The target is the lysozyme inhibitor LprI N-terminal domain-containing protein from Proteobacteria bacterium SG_bin9, possibly a single domain of it: MIAVITGALSVTTPALADCKADLAAVDTSFTETLKRLESVAKGTQAQKCAAYRSHVKIMINGYNVFMRCMSGHEQRENAGQMSDSIGDFNELIKRRCSR
The binder is a nanobody, a small single-domain antibody, and it began as this sequence: QVQLQESGGGLVQAGGSLRVSCAASGRFPFPFTMAWFRQAPGKEREFLAAMDIDLNAYYGDSVRGRFTISRDYAKNSVDLQLDGLRPEDTAVYYCAASSDTRGLDDPERYDYWGQGTQVTVSS

Structure prediction before any mutation:
């Protein structure tokens, strides 16, 4: 029995192999969501609030990629900054977007 | 944590112009309120200008009409164009950022500060 290949369970995971691409996609998505915020800065309250909520969703995705793809000091710094920003933006949405 | 870095200071003759820039470090941009303050030796930090998340600009009385704030969301930066400089504008110029839109002219309401850039205006 049991010359089973237990050590091979650490075979490459596609998510870890693609972290470079996922981090680049995060950077692209940040540029796009910031352009949206800029484009609606003088728009209606509804337009601004939709962009604020979309921005938070993009930040949450970025946080998740950082937690999966970074480690040590780099992870703590980047994920911590993102977590703080998510919290701050949710407070902004609460203050300005409560109807 | 956000790190702010100022650049563009230097020595300029009275009547001249400078542009100081502030870039936020890190992988993600922060579209918070960003502001400029200055501090001359022996004086309290003075509010110069702020730009909120909706790109509204606000100016201190001493610099209105001479200084112009602008913000670039794609570069995650805020700039201050300093025109009509006078020797009394000599100071260290600090960039600041707040996670909250209520801290325009109050330095205690800003959570993040740069190291400052020296602007020196000769007569």

The binding site is almost entirely helical. Its middle is greasy, with Phe30, Leu34, Leu37, Phe66, Met82, Phe89 and Leu92 of the target. Acidic residues (Asp27, Asp84, Asp88) sit among them toward one side, and basic ones (Lys42, Lys48, Arg95, Arg96) toward the other. The nanobody meets this surface mostly with its first two binding loops, CDR1 and CDR2, while CDR3 adds contacts near Asp88 and Arg95. Numbering runs straight along each chain as shown.

Both the structures and the verdicts here are computed, not measured: each effect on binding is inferred from how a structure prediction model scored the interface. Each mutant was built on the best design so far, which I'll call the template.

The first mutant combined two CDR1 mutations, Pro29 to Ser and Phe30 to Ala. In the template, Pro29 packed against the target's Phe30 and Leu34, and the binder's own Phe30 lay on Gln81. If you make both mutations in this binder, predicted binding to the target stays about where it was, so the template was kept. Ser29 only grazed Gln81 and Ser85, and Ala30 made light contact with His55, Ser85 and Phe89. Perhaps neither original side chain was contributing much here.

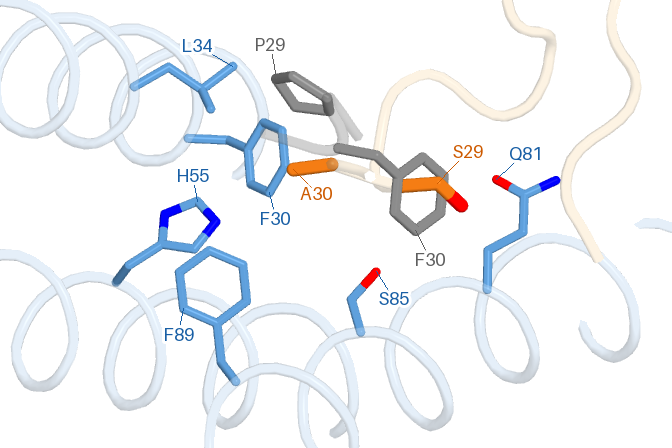
Pro29 to Ser and Phe30 to Ala, with the old side chains in gray, the new ones in orange and the target's Phe30, Leu34, His55, Gln81, Ser85 and Phe89 in blue. Only one of the repeated predictions is pictured each time, with dashes for its possible hydrogen bonds; the description keeps to bonds found in a majority of the models.

Next came Phe30 to Leu with Asp54 to Leu. Asp54, in CDR2, was busy: it formed salt bridges with the target's Lys48 and Arg96, a hydrogen bond with Tyr52, and a backbone hydrogen bond to Lys42. With this pair, the binder was predicted to hold the target far less firmly, and the template stayed. The model gave no trustworthy placement for the mutant, so its new contacts can't be read. A likely factor is that leucine has no charge to offer two basic residues.

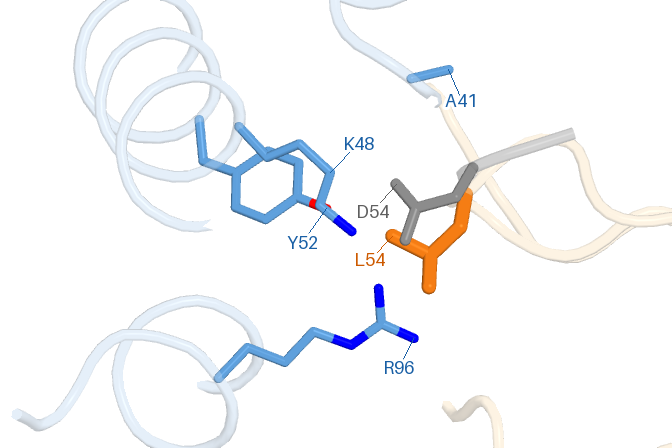
Asp54 to Leu, laid onto the earlier design's pose, with the target's Ala41, Lys48, Tyr52 and Arg96.

A single mutation followed, Ile53 to Glu in CDR2. Ile53 had packed against the target's Tyr52 and Phe89. Carrying Ile53 to Glu, the binder is probably weaker than the running best, so the mutation was dropped. The mutant's pose was again too uncertain to interpret. The plausible reading is that a charged side chain is a poor trade for a greasy one facing two aromatic rings.

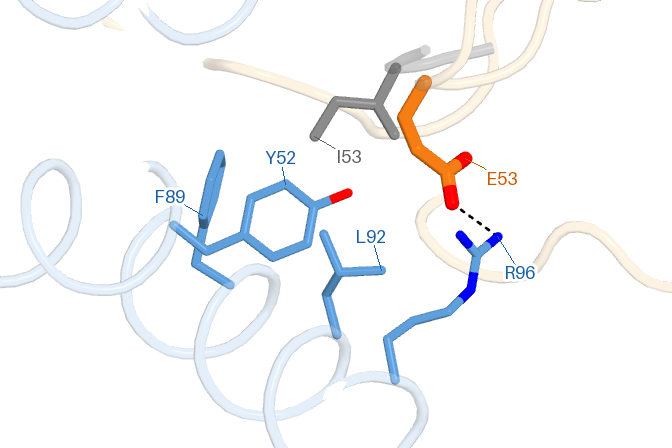
Ile53 to Glu, with the target's Tyr52, Phe89, Leu92 and Arg96.

Another mutant joined Phe32 to Trp in CDR1 with Leu55 to Asp in CDR2. Phe32 had packed on the target's Ser85, and Leu55 on Ala41. For this double variant, the predicted binding affinity declines, and the template was unchanged. No reliable set of new contacts came out of the model. Asp55 would put a charge where a nonpolar side chain had met alanine, which may have hurt, but the two mutations can't be separated.

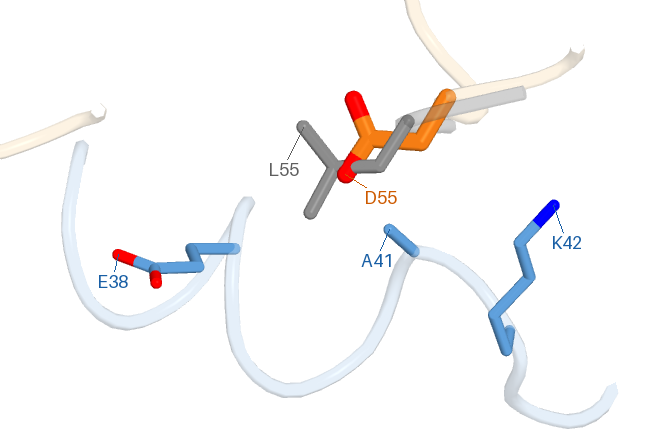
Leu55 to Asp, with the target's Glu38, Ala41 and Lys42.

Arg27 to Glu was then paired with Phe32 to Leu, both in CDR1. Arg27 had formed a salt bridge with the target's Asp27 and packed on Phe66 and Met70, while Phe32 still lay on Ser85. If you make these two mutations, predicted binding to the target goes down, and by a lot. The template stood. The model couldn't settle on a pose, but Glu27 would set a negative charge near the negative Asp27, a likely source of repulsion.

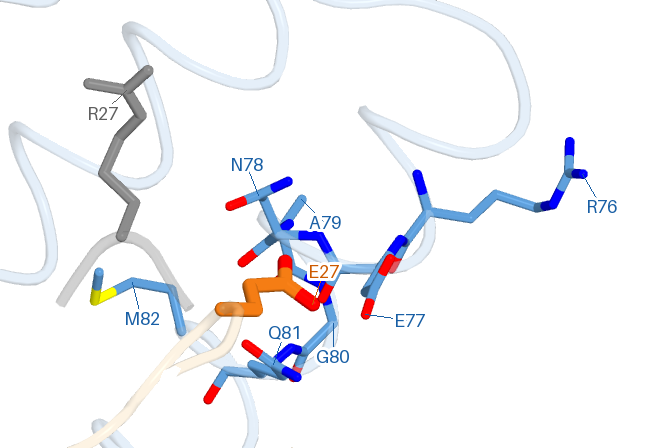
Arg27 to Glu, laid onto the earlier design's pose, with the target's Arg76, Glu77, Asn78, Ala79, Gly80, Gln81 and Met82.

The next mutant carried Phe28 to Leu in CDR1 and Asp100 to His in CDR3. Phe28 had packed on the target's Phe30, Gln81, Met82 and Ser85; Asp100 had only brushed Arg95. With these mutations, the binder was predicted to hold the target about as firmly as before, and the template was retained. Leu28 kept just a light touch on Phe30. His100, though, hydrogen-bonded to Asp88 through both side chain and backbone, while neighboring Ser99 lost its own bond there. Those gains may have offset the lost packing.

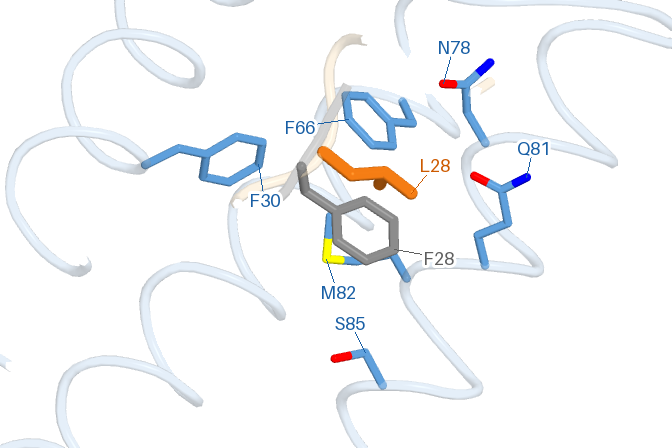
Phe28 to Leu, with the target's Phe30, Phe66, Asn78, Gln81, Met82 and Ser85.

Two CDR2 mutations came together after that, Asp54 to Arg and Asn56 to Leu. Asp54 still had its salt bridges with Lys48 and Arg96, and Asn56 hydrogen-bonded to the target's Lys42. Carrying both, the binder is probably a far weaker one than the running best, so neither was adopted. The predicted pose was not dependable. Arg54 would bring positive charge toward a basic patch, which probably works against binding.

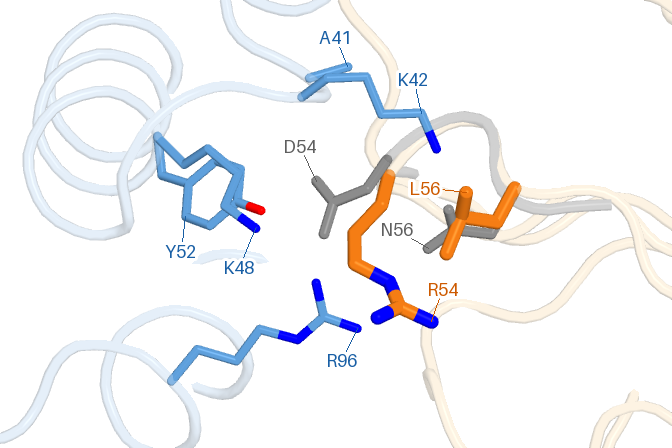
Asp54 to Arg and Asn56 to Leu, laid onto the earlier design's pose, with the target's Ala41, Lys42, Lys48, Tyr52 and Arg96.

Pro29 to Tyr was next, together with Phe32 to Leu. Pro29 was packing on the target's Phe30 and Leu34, and Phe32 on Ser85. For this variant, the predicted binding affinity improves by a large margin, and both mutations entered the template. Tyr29 packed on Gln81 and Ser85 and hydrogen-bonded to Asp88, while Leu32 settled on Asp88, Phe89 and Leu92. Pro31 gave up its packing on Leu34, Leu37 and His55. Tyrosine can pair a ring with a polar group, and leucine suits a greasy patch, but the credit belongs to the pair.

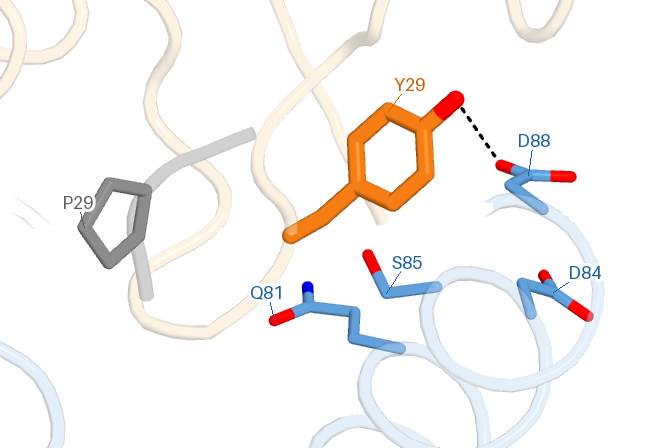
Pro29 to Tyr, with the old binder laid onto the new pose and the target's Gln81, Asp84, Ser85 and Asp88.

On this new template, Phe28 to Tyr was combined with Asp54 to Trp. Phe28 now packed on the target's Phe30, Phe66, Asn78 and Met82, and Asp54 kept its salt bridges with Lys48 and Arg96. If you make these mutations, predicted binding to the target stays roughly put, so the template did not change. Tyr28 kept the packing and added a hydrogen bond to Asp27. Trp54 lost the salt bridges but packed on Lys48, Leu92 and Arg96 and still bonded to Tyr52. That broad contact may have made up for the missing charge.

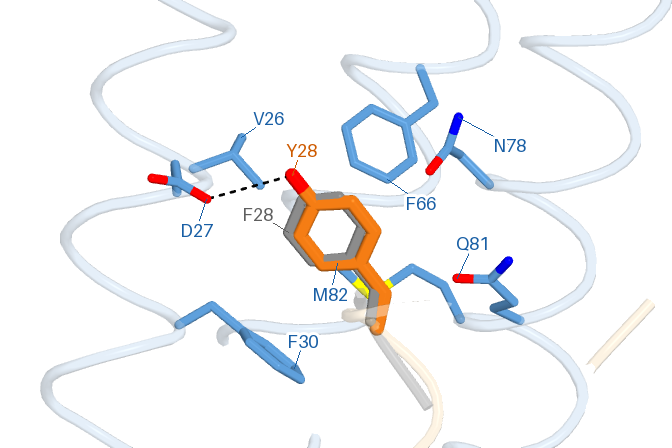
Phe28 to Tyr, with the target's Val26, Asp27, Phe30, Phe66, Asn78, Gln81 and Met82.

Phe28 to Gln came with Ser99 to Asn in CDR3. Phe28 had the same packing as before, and Ser99 lay against the target's Asp88. With this pair, the binder was predicted to hold the target much less firmly, and the template remained. Asn99 gained a hydrogen bond to Asp88, but Gln28 barely reached Phe30. A polar side chain is probably a poor fit among Phe30, Phe66 and Met82.

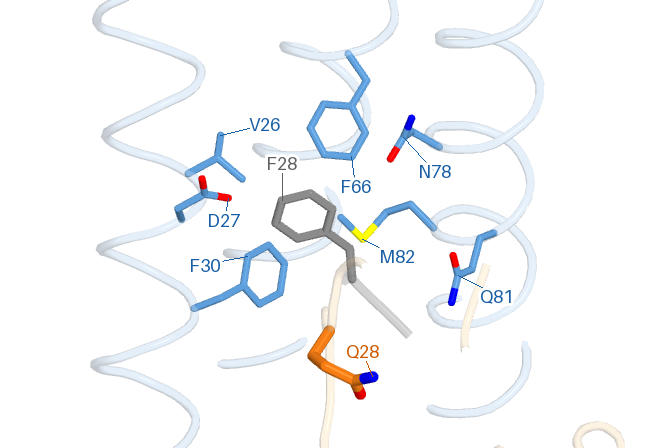
Phe28 to Gln, with the target's Val26, Asp27, Phe30, Phe66, Asn78, Gln81 and Met82.

Another pair was Phe30 to Lys with Asp54 to Glu. The binder's Phe30 had packed on the target's Leu34, and Asp54 had its usual bonds with Lys48, Arg96 and Tyr52. Carrying both, the binder is probably much weaker than the running best, and neither mutation was kept. Lys30 found a salt bridge with Asp88, but Glu54 lost Lys48, and the whole pose shifted, pulling Phe28 off Phe30, Phe66 and Met82. That lost packing may account for the drop, though which mutation caused the shift is unclear.

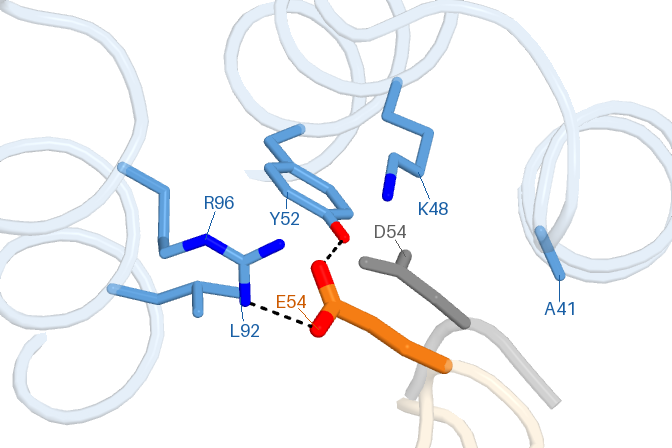
Asp54 to Glu, with the target's Ala41, Lys48, Tyr52, Leu92 and Arg96.

Tyr29 to Lys was tried with Leu32 to Tyr. Tyr29 had been hydrogen-bonded to the target's Asp88, and Leu32 packed on Asp88, Phe89 and Leu92. For this double variant, the predicted binding affinity declines sharply, so the template carried on as it was. The new contacts looked respectable: Lys29 made a salt bridge with Asp84, and Tyr32 packed on Leu92 and hydrogen-bonded to Arg96. They don't readily explain so large a fall.

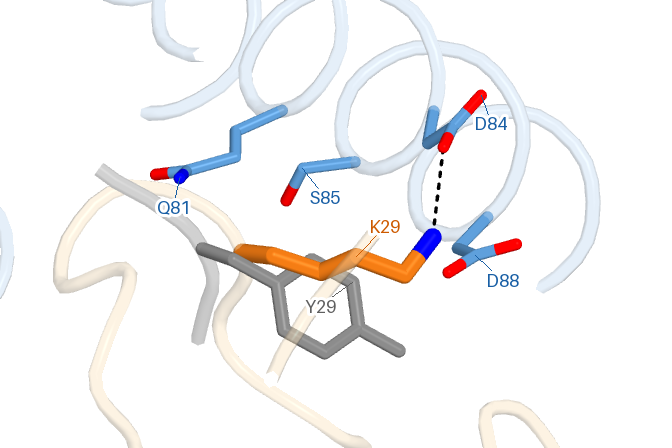
Tyr29 to Lys, with the target's Gln81, Asp84, Ser85 and Asp88.

Arg27 to Phe then joined Asp54 to Tyr. Arg27 held its salt bridge with the target's Asp27, and Asp54 held those with Lys48 and Arg96. If you make both mutations, predicted binding to the target goes down steeply, and the template was left alone. The modelled pose was too doubtful to yield contacts. Both new side chains are uncharged, so losing salt bridges at each end of the site is a reasonable suspect.

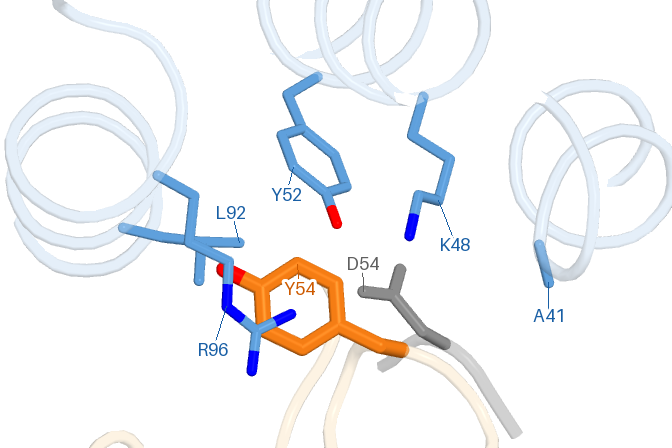
Asp54 to Tyr, laid onto the earlier design's pose, with the target's Ala41, Lys48, Tyr52, Leu92 and Arg96.

Two CDR2 acids changed at once in the next mutant, Asp52 to Ala and Asp54 to Glu. Asp52 had a salt bridge with the target's Arg96, which it shared with Asp54. With these mutations, the binder was predicted to hold the target about as firmly, so the template was not replaced. Ala52 made no lasting contact, but Glu54 reproduced all of Asp54's contacts. Keeping one acid beside Arg96 may have been enough.

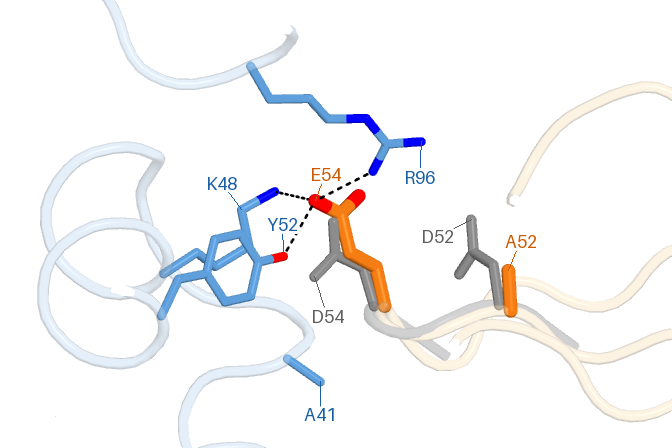
Asp54 to Glu and Asp52 to Ala, with the target's Ala41, Lys48, Tyr52 and Arg96.

Gly26 to Gln, at the start of CDR1, was paired with Asp100 to Ile. Both old residues had only light contacts, Gly26 with the target's Gln81 and Asp100 with Arg95. Carrying this pair, the binder is probably far weaker than the running best, and the template held. The pose moved: Arg27 lost its salt bridge with Asp27, and Phe28 came away from Phe30 and Phe66. A bulkier residue beside Arg27 may have disturbed the loop, but Ile100 could share the blame.

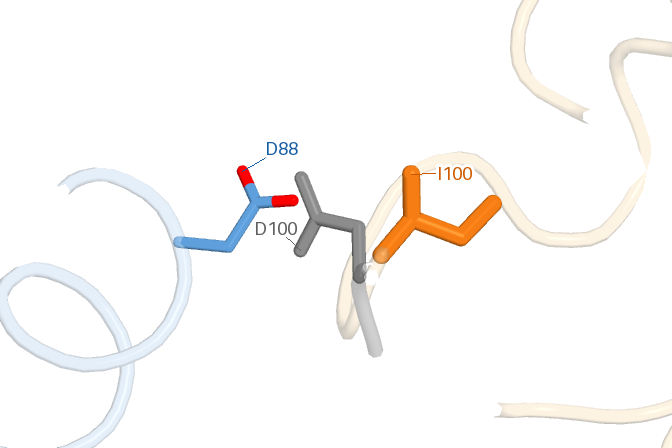
Asp100 to Ile, with the old binder laid onto the new pose and the target's Asp88.

Next, Asp52 to Glu was made alongside Ser98 to Ala in CDR3. Asp52 had its salt bridge with the target's Arg96; Ser98 had no steady contact with the target. For this variant, the predicted binding affinity improves, and both mutations joined the template. Glu52 kept the salt bridge and Ala98 still touched nothing for long. Ile53 even lost its packing on Tyr52, and Asp54 its backbone bond to Lys42, so the contacts don't explain the gain.

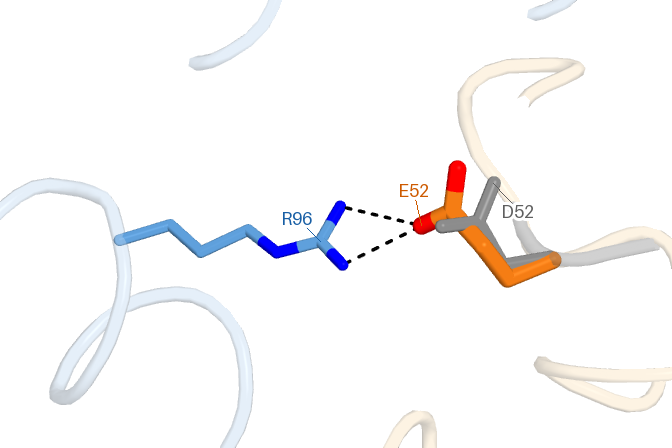
Asp52 to Glu, with the target's Arg96.

Leu32 to His was then combined with Asn56 to Gln. Leu32 had packed on the target's Asp88, Phe89 and Leu92, and Asn56 had its hydrogen bond to Lys42. If you make these mutations, predicted binding to the target goes down by a wide margin, and the template was not updated. His32 kept only Leu92, and Gln56 made no stable contact. A more polar ring in a greasy spot is a likely part of the problem.

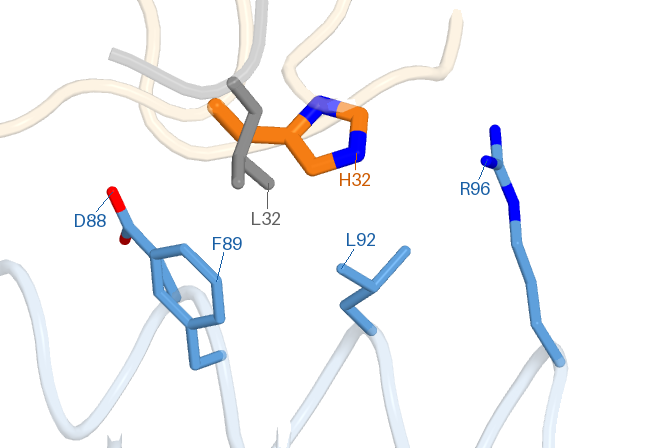
Leu32 to His, with the target's Asp88, Phe89, Leu92 and Arg96.

Tyr29 to Thr followed, with Asn56 to His. In this template Tyr29 touched the target's Phe30, Gln81, Ser85 and Asp88 only lightly, while Asn56 still bonded to Lys42. With both mutations, the binder was predicted to hold the target about as firmly as before, so the template was carried on unaltered. Thr29 just grazed Gln81, and His56 had no lasting contact. The binder's Phe30 did gain packing on Phe89, which may have compensated.

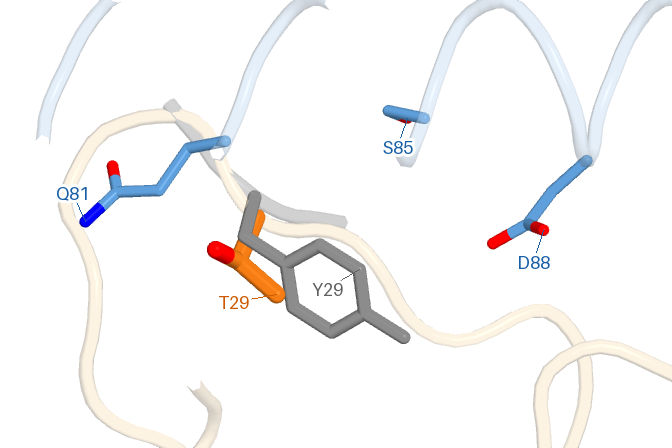
Tyr29 to Thr, with the target's Gln81, Ser85 and Asp88.

Phe30 to Leu was made on its own. The binder's Phe30 had been packing on the target's Leu34. Carrying Phe30 to Leu, the binder is probably a stronger one than the running best, and the mutation was taken into the template. Leu30 itself touched Leu34, Leu37, Ser85 and Phe89 only lightly. Its neighbor Tyr29, however, now packed on Asp84 and Ser85 and hydrogen-bonded to Asp88. A smaller side chain may have left Tyr29 more room.

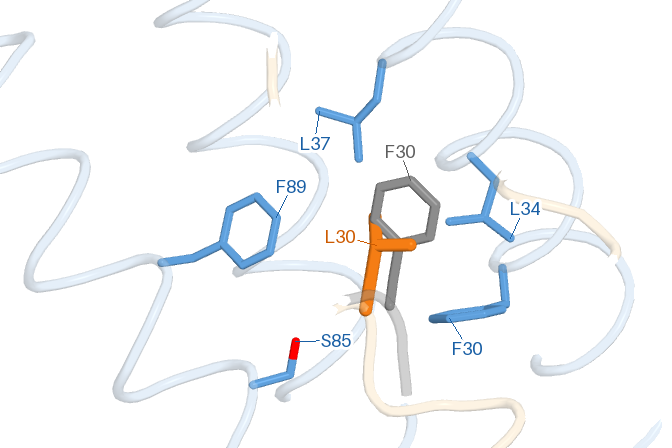
Phe30 to Leu, with the target's Phe30, Leu34, Leu37, Ser85 and Phe89.

That mutant is the overall best, predicted to bind far better than the starting design. It carries five mutations: Pro29 to Tyr, Phe30 to Leu, Phe32 to Leu, Asp52 to Glu and Ser98 to Ala. Its full sequence is: QVQLQESGGGLVQAGGSLRVSCAASGRFYLPLTMAWFRQAPGKEREFLAAMEIDLNAYYGDSVRGRFTISRDYAKNSVDLQLDGLRPEDTAVYYCAAASDTRGLDDPERYDYWGQGTQVTVSS

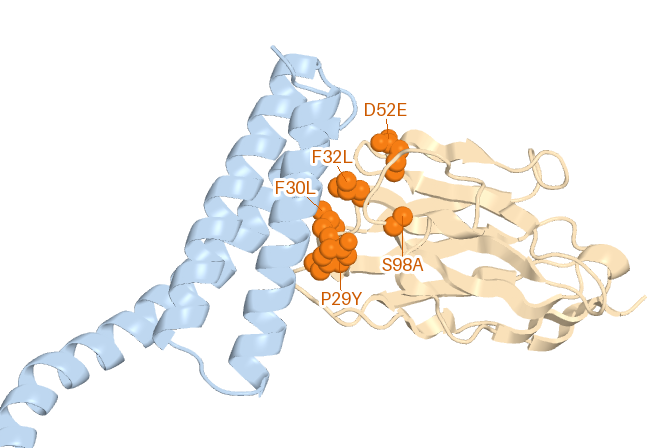
The whole final complex, target in pale blue and binder in pale orange, with the side chains that differ from the start as orange spheres.

What does this target want from a binder? The predictions favor opposite charges at the two ends of the site and nonpolar side chains between them. At position 27, they favor arginine, facing the target's Asp27; both replacements went with large losses, though each had a partner. At position 54, an acid suits Lys48 and Arg96. Arginine, leucine and tyrosine all appeared in much weaker pairs, while tryptophan was tolerated once and glutamate gave mixed results. An acid at 52 also reaches Arg96, but alanine there was tolerated alongside Glu54.

In between, position 28 should stay nonpolar or aromatic: leucine and tyrosine held up, and glutamine did not. Leucine looks best at 32, where tryptophan, tyrosine and histidine all came in weaker pairs. Position 53 gives one of the cleaner lessons, since glutamate alone weakened predicted binding; keep isoleucine. Leucine at 55 is sensible too, though aspartate was tested only with a partner. Leucine at 30 helped by itself in the later template.

Other positions call for more caution. Tyr29 arrived in a strongly favored pair and makes good contacts in the final model, yet threonine there cost little when paired with His56. Asn56 bonds to Lys42, but its replacements gave mixed results. Above all, the predictions advise against putting positive charge near Lys48 and Arg96, negative charge near Asp27, or polar side chains into the greasy middle, and against judging a mutation by its new contacts alone.